Engineer: The target is a bacterial thioesterase domain-containing protein, or possibly one domain of it: MEEYRHKLDFLVRDYECDLEGIVNNAVYMHYLEHARHEFLKTLEIDFSEFSKNNINLVVVKAELNYKKYLTSGDRFWVGTNLSRFSPLRFAFNQTIHLYPDDKVALTAFTVCTAIDERKKPILPEKIKNLFENN
The starting design is a 94-residue minibinder: SFTMTDEELQDSKEDAAVLLEDADEAELEIKDGTLSAVAIAPNAFLKFSLSKKGDYRYILIVLGEREEKAFKVNSLAKAGQAISNVVKEFFKDQ

Predicted complex (target, then binder):
């Protein structure tokens, strides 16, 4: 059974759907991004503080596997895990699960890096420390 | 058991090159599934290698003090940390 470090509940809104009531494929990236930001907030990683220091998180690779459509009024949740990918890169593993039976609607693998004011890849200490603890 | 993909090893090489960009000299290569790096700075020398199976070793000389270690890493997190840590030490007294 898969364990997630973070879970976030969502409800599909009508304006997110096309005329057939199906969620636009690009909207899934917004769900995943929101879940990543909420997860990082629980780890006391504040994007506004990063922005003040001219540090921006950048997606360098995203792989999404669409398994089931979401439709207007569907309730779902996003499970999020974080891992290190390379010396300067880290990755999120995320899955969208439909209520009530938790069927998988989408899986995602997102590789990120942080970029400083000189557009140089860095690994911020707050993120590095997530991998150094027991 | 832990094994890195070719992509993961290549990305580790690219990240190590960024980490070593301020060295006087740095050479990195991947050969036969092993990332190797050599770096030179005024008061430091570093050589390390990392295989896809996590065999990690380094020689570090800083201000004439030599350190040599070899150990196995069992995750991408530990591999990345091992490279980042030794490069940090290489630049410590610059």
């Amino acid at each position: 059974m898969e364990e997630y470090r973070h879970k976030l509940d969502f409800l599909v809104r009508d304006y997110e759907c096309d005329l057939e009531g199906i969620v636009n494929n690009a909207v899934y990236m917004h769900y995943l991004e929101h879940a990543r930001h909420e997860f990082l907030k629980t780890l006391e990683i504040d994007f506004s503080e990063f922005s003040k220091n001219n540090i921006n998180l950048v997606v360098v690779k995203a792989e999404l596997n669409y398994k089931k459509y979401l439709t207007s009024g569907d309730r779902f949740w996003v499970g999020t895990n974080l891992s290190r990918f390379s010396p300067l890169r880290f990755a999120f593993n995320q899955t969208i699960h439909l209520y009530p039976d938790d069927k998988v609607a989408l899986t995602a693998f997102t590789v990120c890096t942080a970029i400083d004011e000189r557009k140089k890849p860095i690994l911020p200490e707050k993120i590095k420390n997530l991998f150094e603890n027991n | 058991s832990f094994t890195m993909t070719d992509e993961e090893l290549q990305d580790s090489k690219e990240d190590a090159a960024v980490l070593l960009e301020d060295a006087d000299e740095a050479e990195l290569e991947i050969k036969d599934g092993t990332l190797s790096a050599v770096a030179i700075a005024p008061n430091a020398f570093l050589k390390f290698s990392l295989s896809k199976k996590g065999d990690y070793r380094y020689i570090l000389i800083v201000l004439g003090e030599r350190e040599e270690k070899a150990f196995k890493v069992n995750s991408l997190a530990k591999a990345g940390q091992a490279i980042s840590n030794v490069v940090k030490e290489f630049f410590k007294d610059q």
How does it sit?

Analyst: Two helices lie against the target's R84 to R89 stretch. On the first, D11, E14 and D15 form salt bridges with target R89, while V18 and L19 cover target L88. On the second, L76, A77 and I83 meet target F85, R84 and P87, respectively. All structures and binding effects here are computed estimates awaiting experimental confirmation.

Engineer: Would E8->A, S12->V, L19->F and N85->S together change how the binder holds the target?

Analyst: Yes, predicted binding is far weaker, with no reliable placement. E8 normally rests against target F85 and L19 against target L88. Shrinking one and enlarging the other may spoil the fit, but no mutation is isolated.

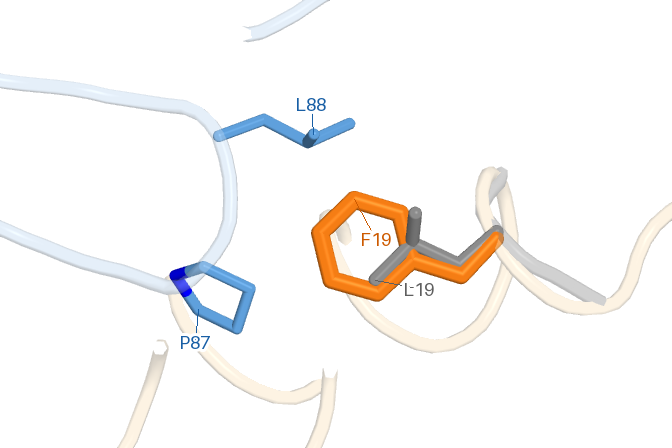
L19->F overlaid on the earlier pose near target P87 and L88, with the old side chain gray, the new orange and target residues blue. Each close-up shows one of several predicted models, with close polar atoms joined by dashes; a bond that most other predictions lack is treated as absent in the text.

Engineer: What's the likely effect of D11->V?

Analyst: Likely a large loss, leaving the pose uncertain. D11 touches target F85 and pairs with target R89. Valine cannot form that salt bridge, which may matter in this version of the binder.

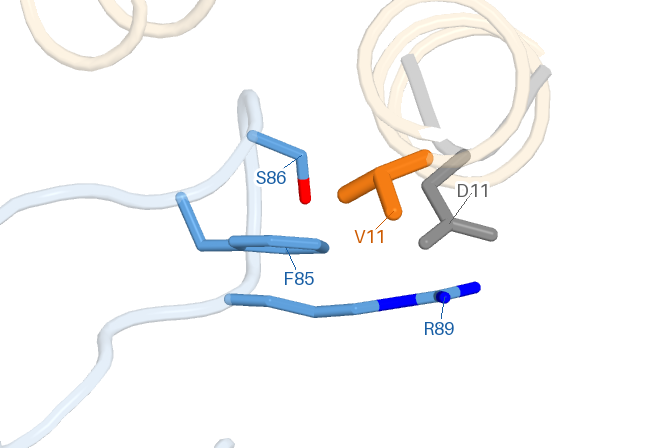
D11->V overlaid on the earlier pose near target F85, S86 and R89.

Engineer: After I83->L, does it bind more or less avidly?

Analyst: Less avidly, the prediction suggests, and without a dependable pose. I83 sits against target P87. Leucine is similarly greasy but branches differently, so shape probably matters.

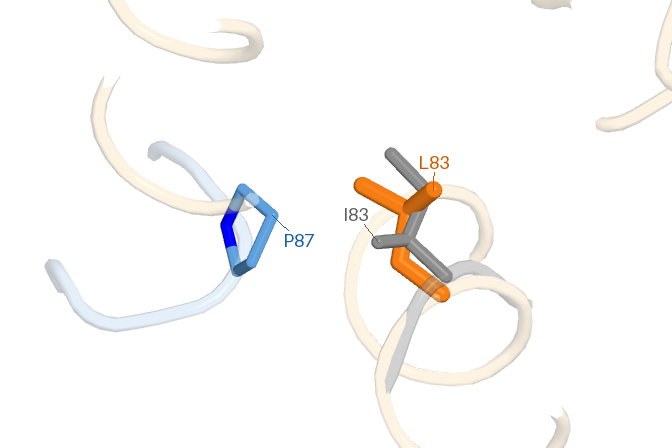
I83->L overlaid on the earlier pose near target P87.

Engineer: Do D15->N and D22->Y improve affinity?

Analyst: No, predicted affinity drops sharply and the placement becomes unclear. Besides pairing with target R89, D15 hydrogen-bonds to target S86 and the backbone of L88 and R89. D22 has no stable contact, so losing D15's charge is the likelier cause.

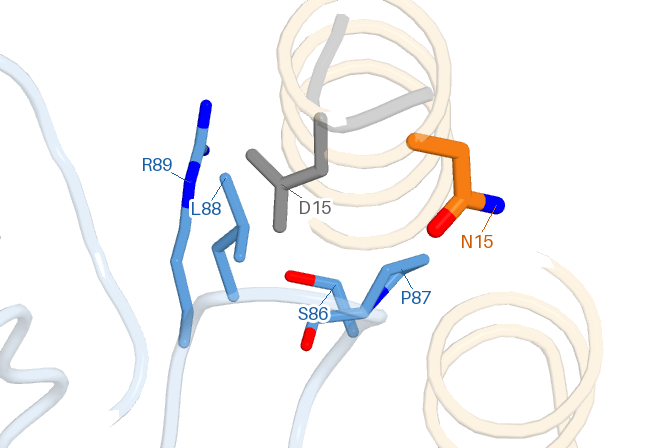
D15->N overlaid on the earlier pose near target S86 through R89.

Engineer: What would you expect from E14->Q, D15->E, V18->L and S84->N?

Analyst: Expect much weaker binding, with no trustworthy pose. This neutralizes one partner of target R89, lengthens another and adds bulk against target L88; binder S84 only grazes the target. Several causes are possible, and the starting design remains the working design.

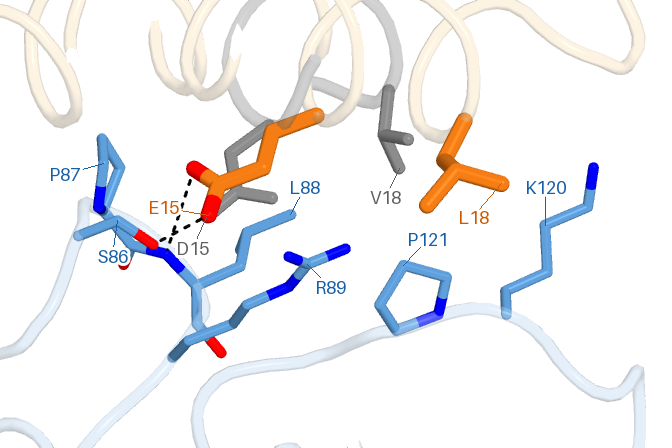
D15->E and V18->L near target S86 through R89, K120 and P121.

Engineer: Would A77->G with G80->A make any difference?

Analyst: Yes, modelled binding is stronger, and this variant becomes the working design. Position 77 mostly lets go of target R84, but A80 nestles against target R84, S86 and P87, which glycine only brushed. Its methyl group plausibly fills a small gap, though the mutations aren't separated.

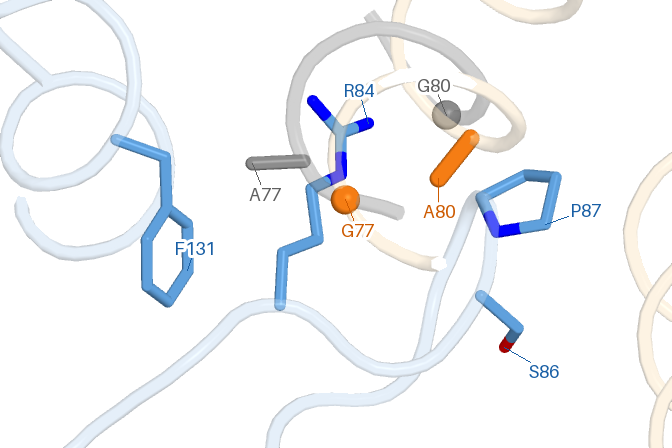
G80->A and A77->G near target R84, S86, P87 and F131.

Engineer: What is K88->E likely to do?

Analyst: Likely a gain in binding, so it is kept. Binder K88 has no lasting contact, whereas E88 forms a salt bridge with target K128. That attraction apparently outweighs having target E125, a like charge, nearby.

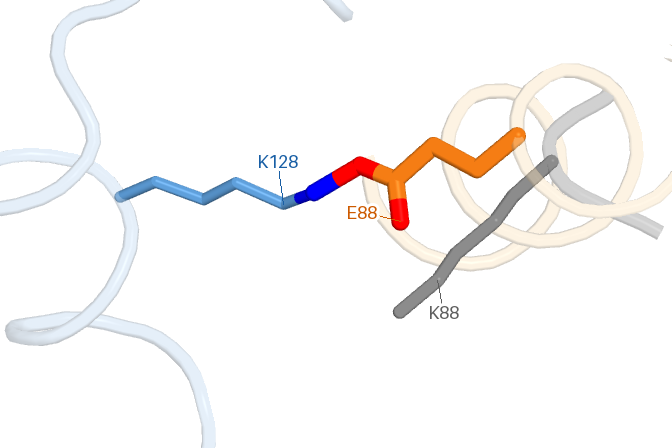
K88->E near target K128.

Engineer: With D11->E, E21->D, I83->P and S84->T, is binding more or less avid?

Analyst: Far less avid, it seems; the prediction settles on no clear pose. The acids pairing with target R89 and K120 both change length, and proline could disrupt the second helix where it meets target P87. Their shares can't be separated.

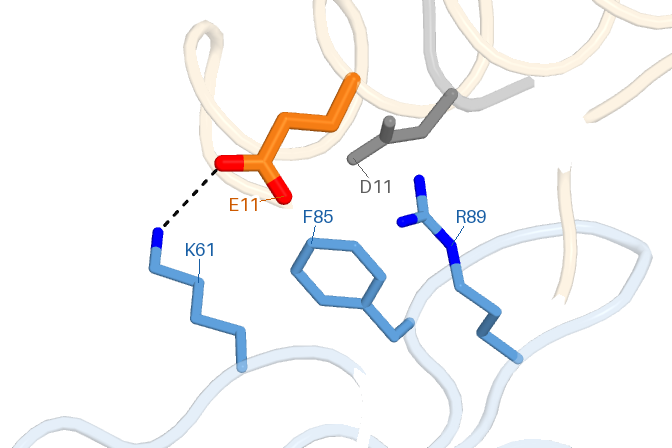
D11->E near target K61, F85 and R89.

Engineer: Does affinity improve with V18->S, E25->D, G77->S and Q81->K?

Analyst: No, computed affinity drops. V18 lies against target L88, K120 and P121, which the smaller, polar serine hardly reaches, a plausible cause. Position 81 moves its backbone hydrogen bond from target E132 to F131, while contacts at binder 25 and 77 stay negligible.

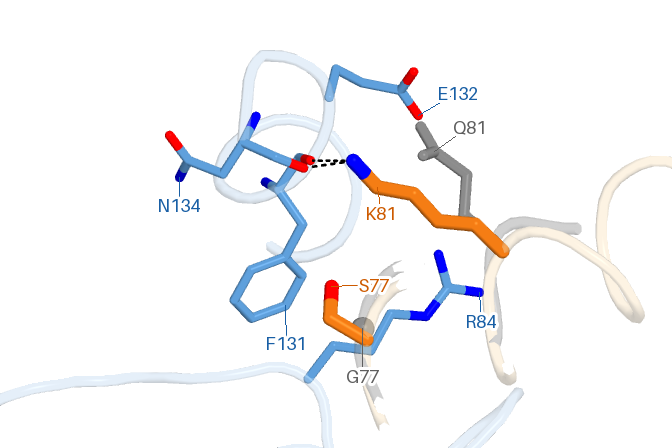
Q81->K and G77->S near target R84, F131, E132 and N134.

Engineer: What should I expect from D15->S with E21->Q?

Analyst: Probably much weaker binding, and the pose is unresolved. Both mutations remove a salt-bridging charge, D15's facing target R89 and E21's facing target K120. Either loss could contribute.

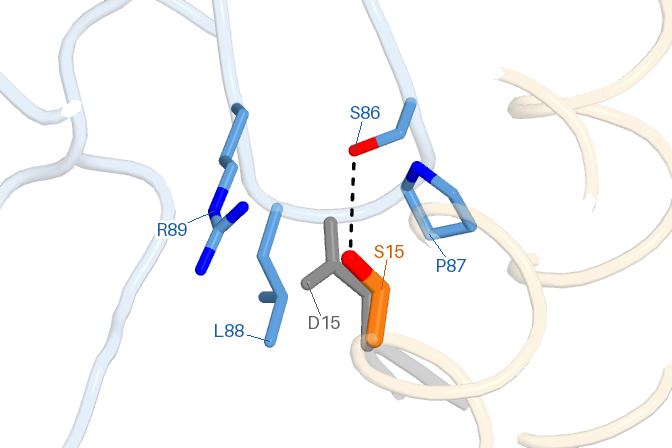
D15->S near target S86 through R89.

Engineer: Would I83->F bind any differently from the working design?

Analyst: Yes, more weakly in the prediction. Phenylalanine still meets target P87, so the contacts don't explain it. With leucine also faring worse, isoleucine's particular shape seems preferred.

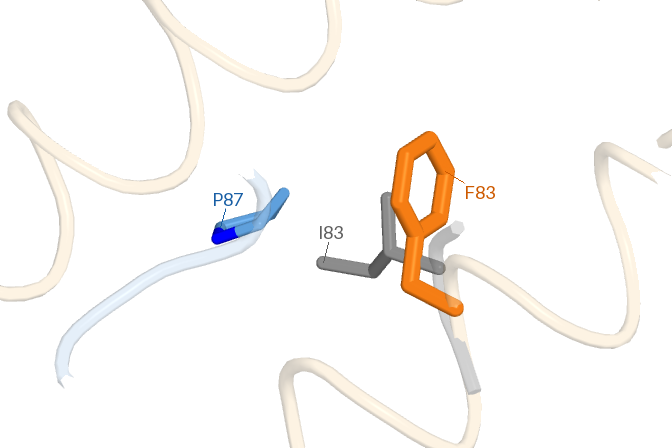
I83->F near target P87.

Engineer: And the likely effect of D15->E alone?

Analyst: Likely a large loss, with no credible placement. The charge survives, but the side chain is one carbon longer. Aspartate's short reach probably lets it engage target S86, the L88 backbone and R89 at once.

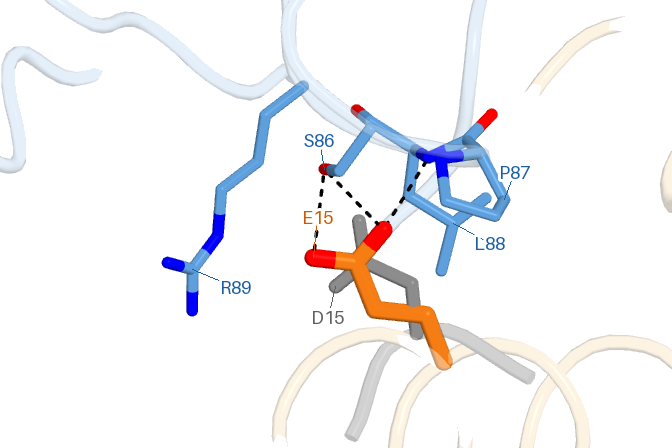
D15->E near target S86 through R89.

Engineer: After L76->D and A80->L, is the binder more or less avid?

Analyst: Much less, by prediction, and its position is in doubt. Aspartate replaces a hydrophobic partner of target F85 with a charge, and leucine may overfill alanine's space against target R84, S86 and P87.

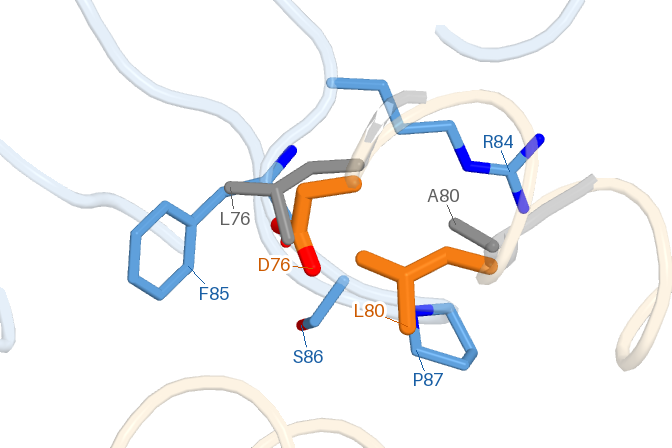
A80->L and L76->D overlaid on the earlier pose near target R84 through P87.

Engineer: Can you tell me whether D11->V, S12->M, G77->A and Q81->K improve affinity?

Analyst: Yes, predicted affinity improves, and all four carry forward. M12 settles against target S86 and P87, which serine only skimmed. V11 loses the salt bridge but still touches target F85 and R89. A77 remains marginal, and K81 gives up the hydrogen bond to target E132. Methionine's added packing may drive the gain, but that isn't isolated. Since D11->V alone fared badly in the starting design, its effect appears to depend on context.

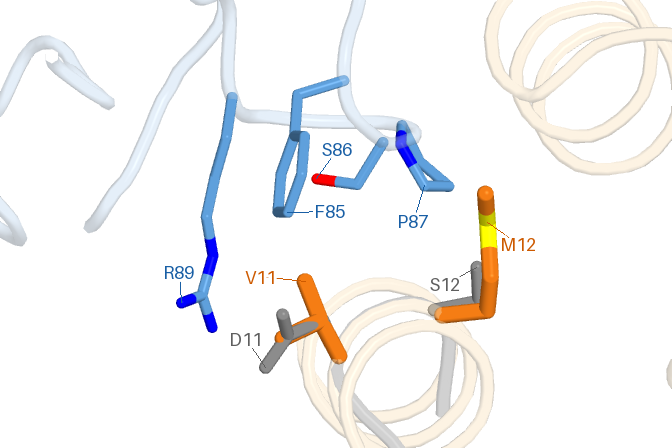
D11->V and S12->M near target F85, S86, P87 and R89.

Engineer: What would you expect with L76->Q and S84->W?

Analyst: Expect roughly unchanged binding, so the working design stays. Q76 keeps contact with target F85 and adds a hydrogen bond to its backbone. W84 trades a hydrogen bond with target R84 for contact with target L123 and K128, while binder E88 loses its salt bridge. Gains and losses may cancel.

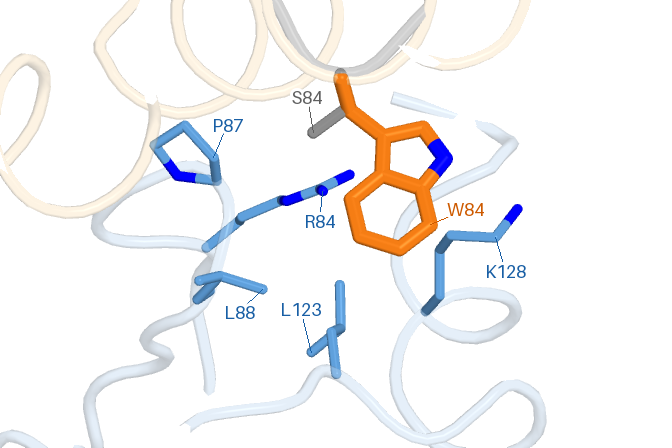
S84->W near target R84, P87, L88, L123 and K128.

Engineer: Would E21->I, L76->K, A80->D and E88->Q alter binding?

Analyst: Yes, it is predicted to be far weaker, with no convincing pose. The acids pairing with target K120 and K128 disappear, and charges arrive beside target F85 and in A80's snug site. Any of these could hurt.

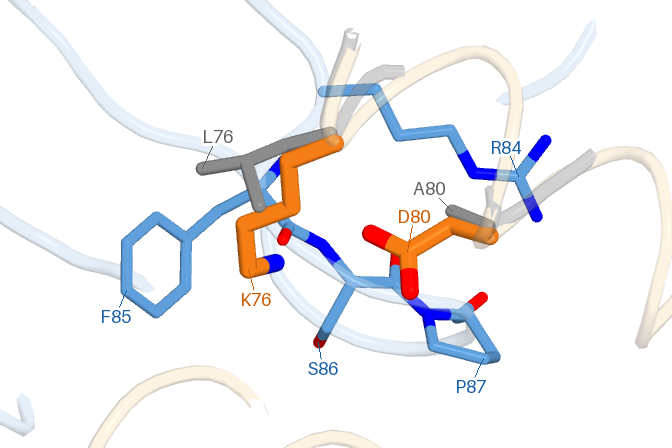
A80->D and L76->K overlaid on the earlier pose near target R84 through P87.

Engineer: What's the likely effect of I40->K?

Analyst: Likely a gain, and it is kept. This position lies on the binder's second strand, where neither residue makes steady contact with the target, so the contacts offer no explanation.

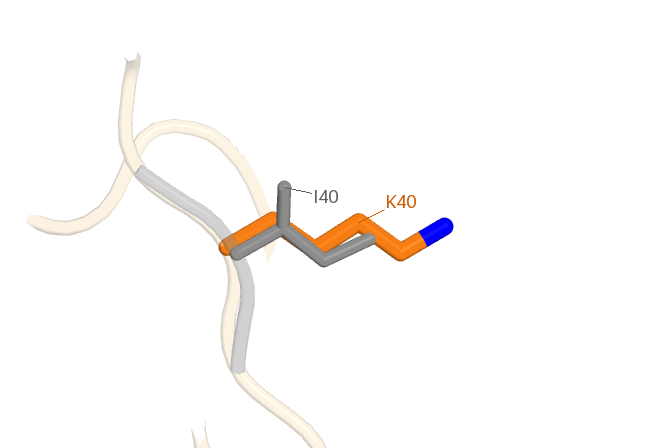
I40->K, with no target residue close enough to draw.

Engineer: Which design comes out best overall?

Analyst: That last variant, predicted to bind far better than the start and with a confidently modelled interface. It carries D11->V, S12->M, I40->K, G80->A, Q81->K and K88->E, with position 77 back to alanine: SFTMTDEELQVMKEDAAVLLEDADEAELEIKDGTLSAVAKAPNAFLKFSLSKKGDYRYILIVLGEREEKAFKVNSLAKAAKAISNVVEEFFKDQ

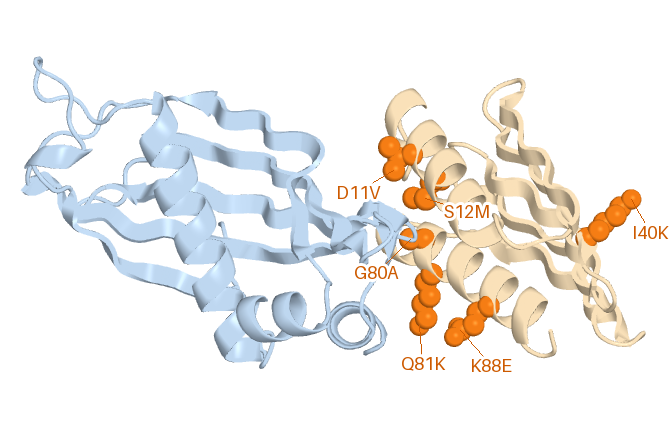
The final complex, with the target pale blue, the binder pale orange and side chains that differ from the start as orange spheres.

Engineer: So what does this target want from a binder?

Analyst: The predictions favor close-fitting nonpolar side chains around the target's R84 to R89 stretch: binder M12, A80 and I83 at target P87, V18 and L19 at target L88, and V11 and L76 at target F85. They favor aspartate specifically at binder 15, where even glutamate fares badly. The best design also pairs binder E7, E14, E21 and E88 with target K61, R89, K120 and K128, respectively, though only E88's benefit is isolated.

The predictions argue against replacing D15 or I83. More tentatively, since these mutations come in groups, they disfavor bulk or charge at binder 80, charge at 76, serine at 18 and changes to E21.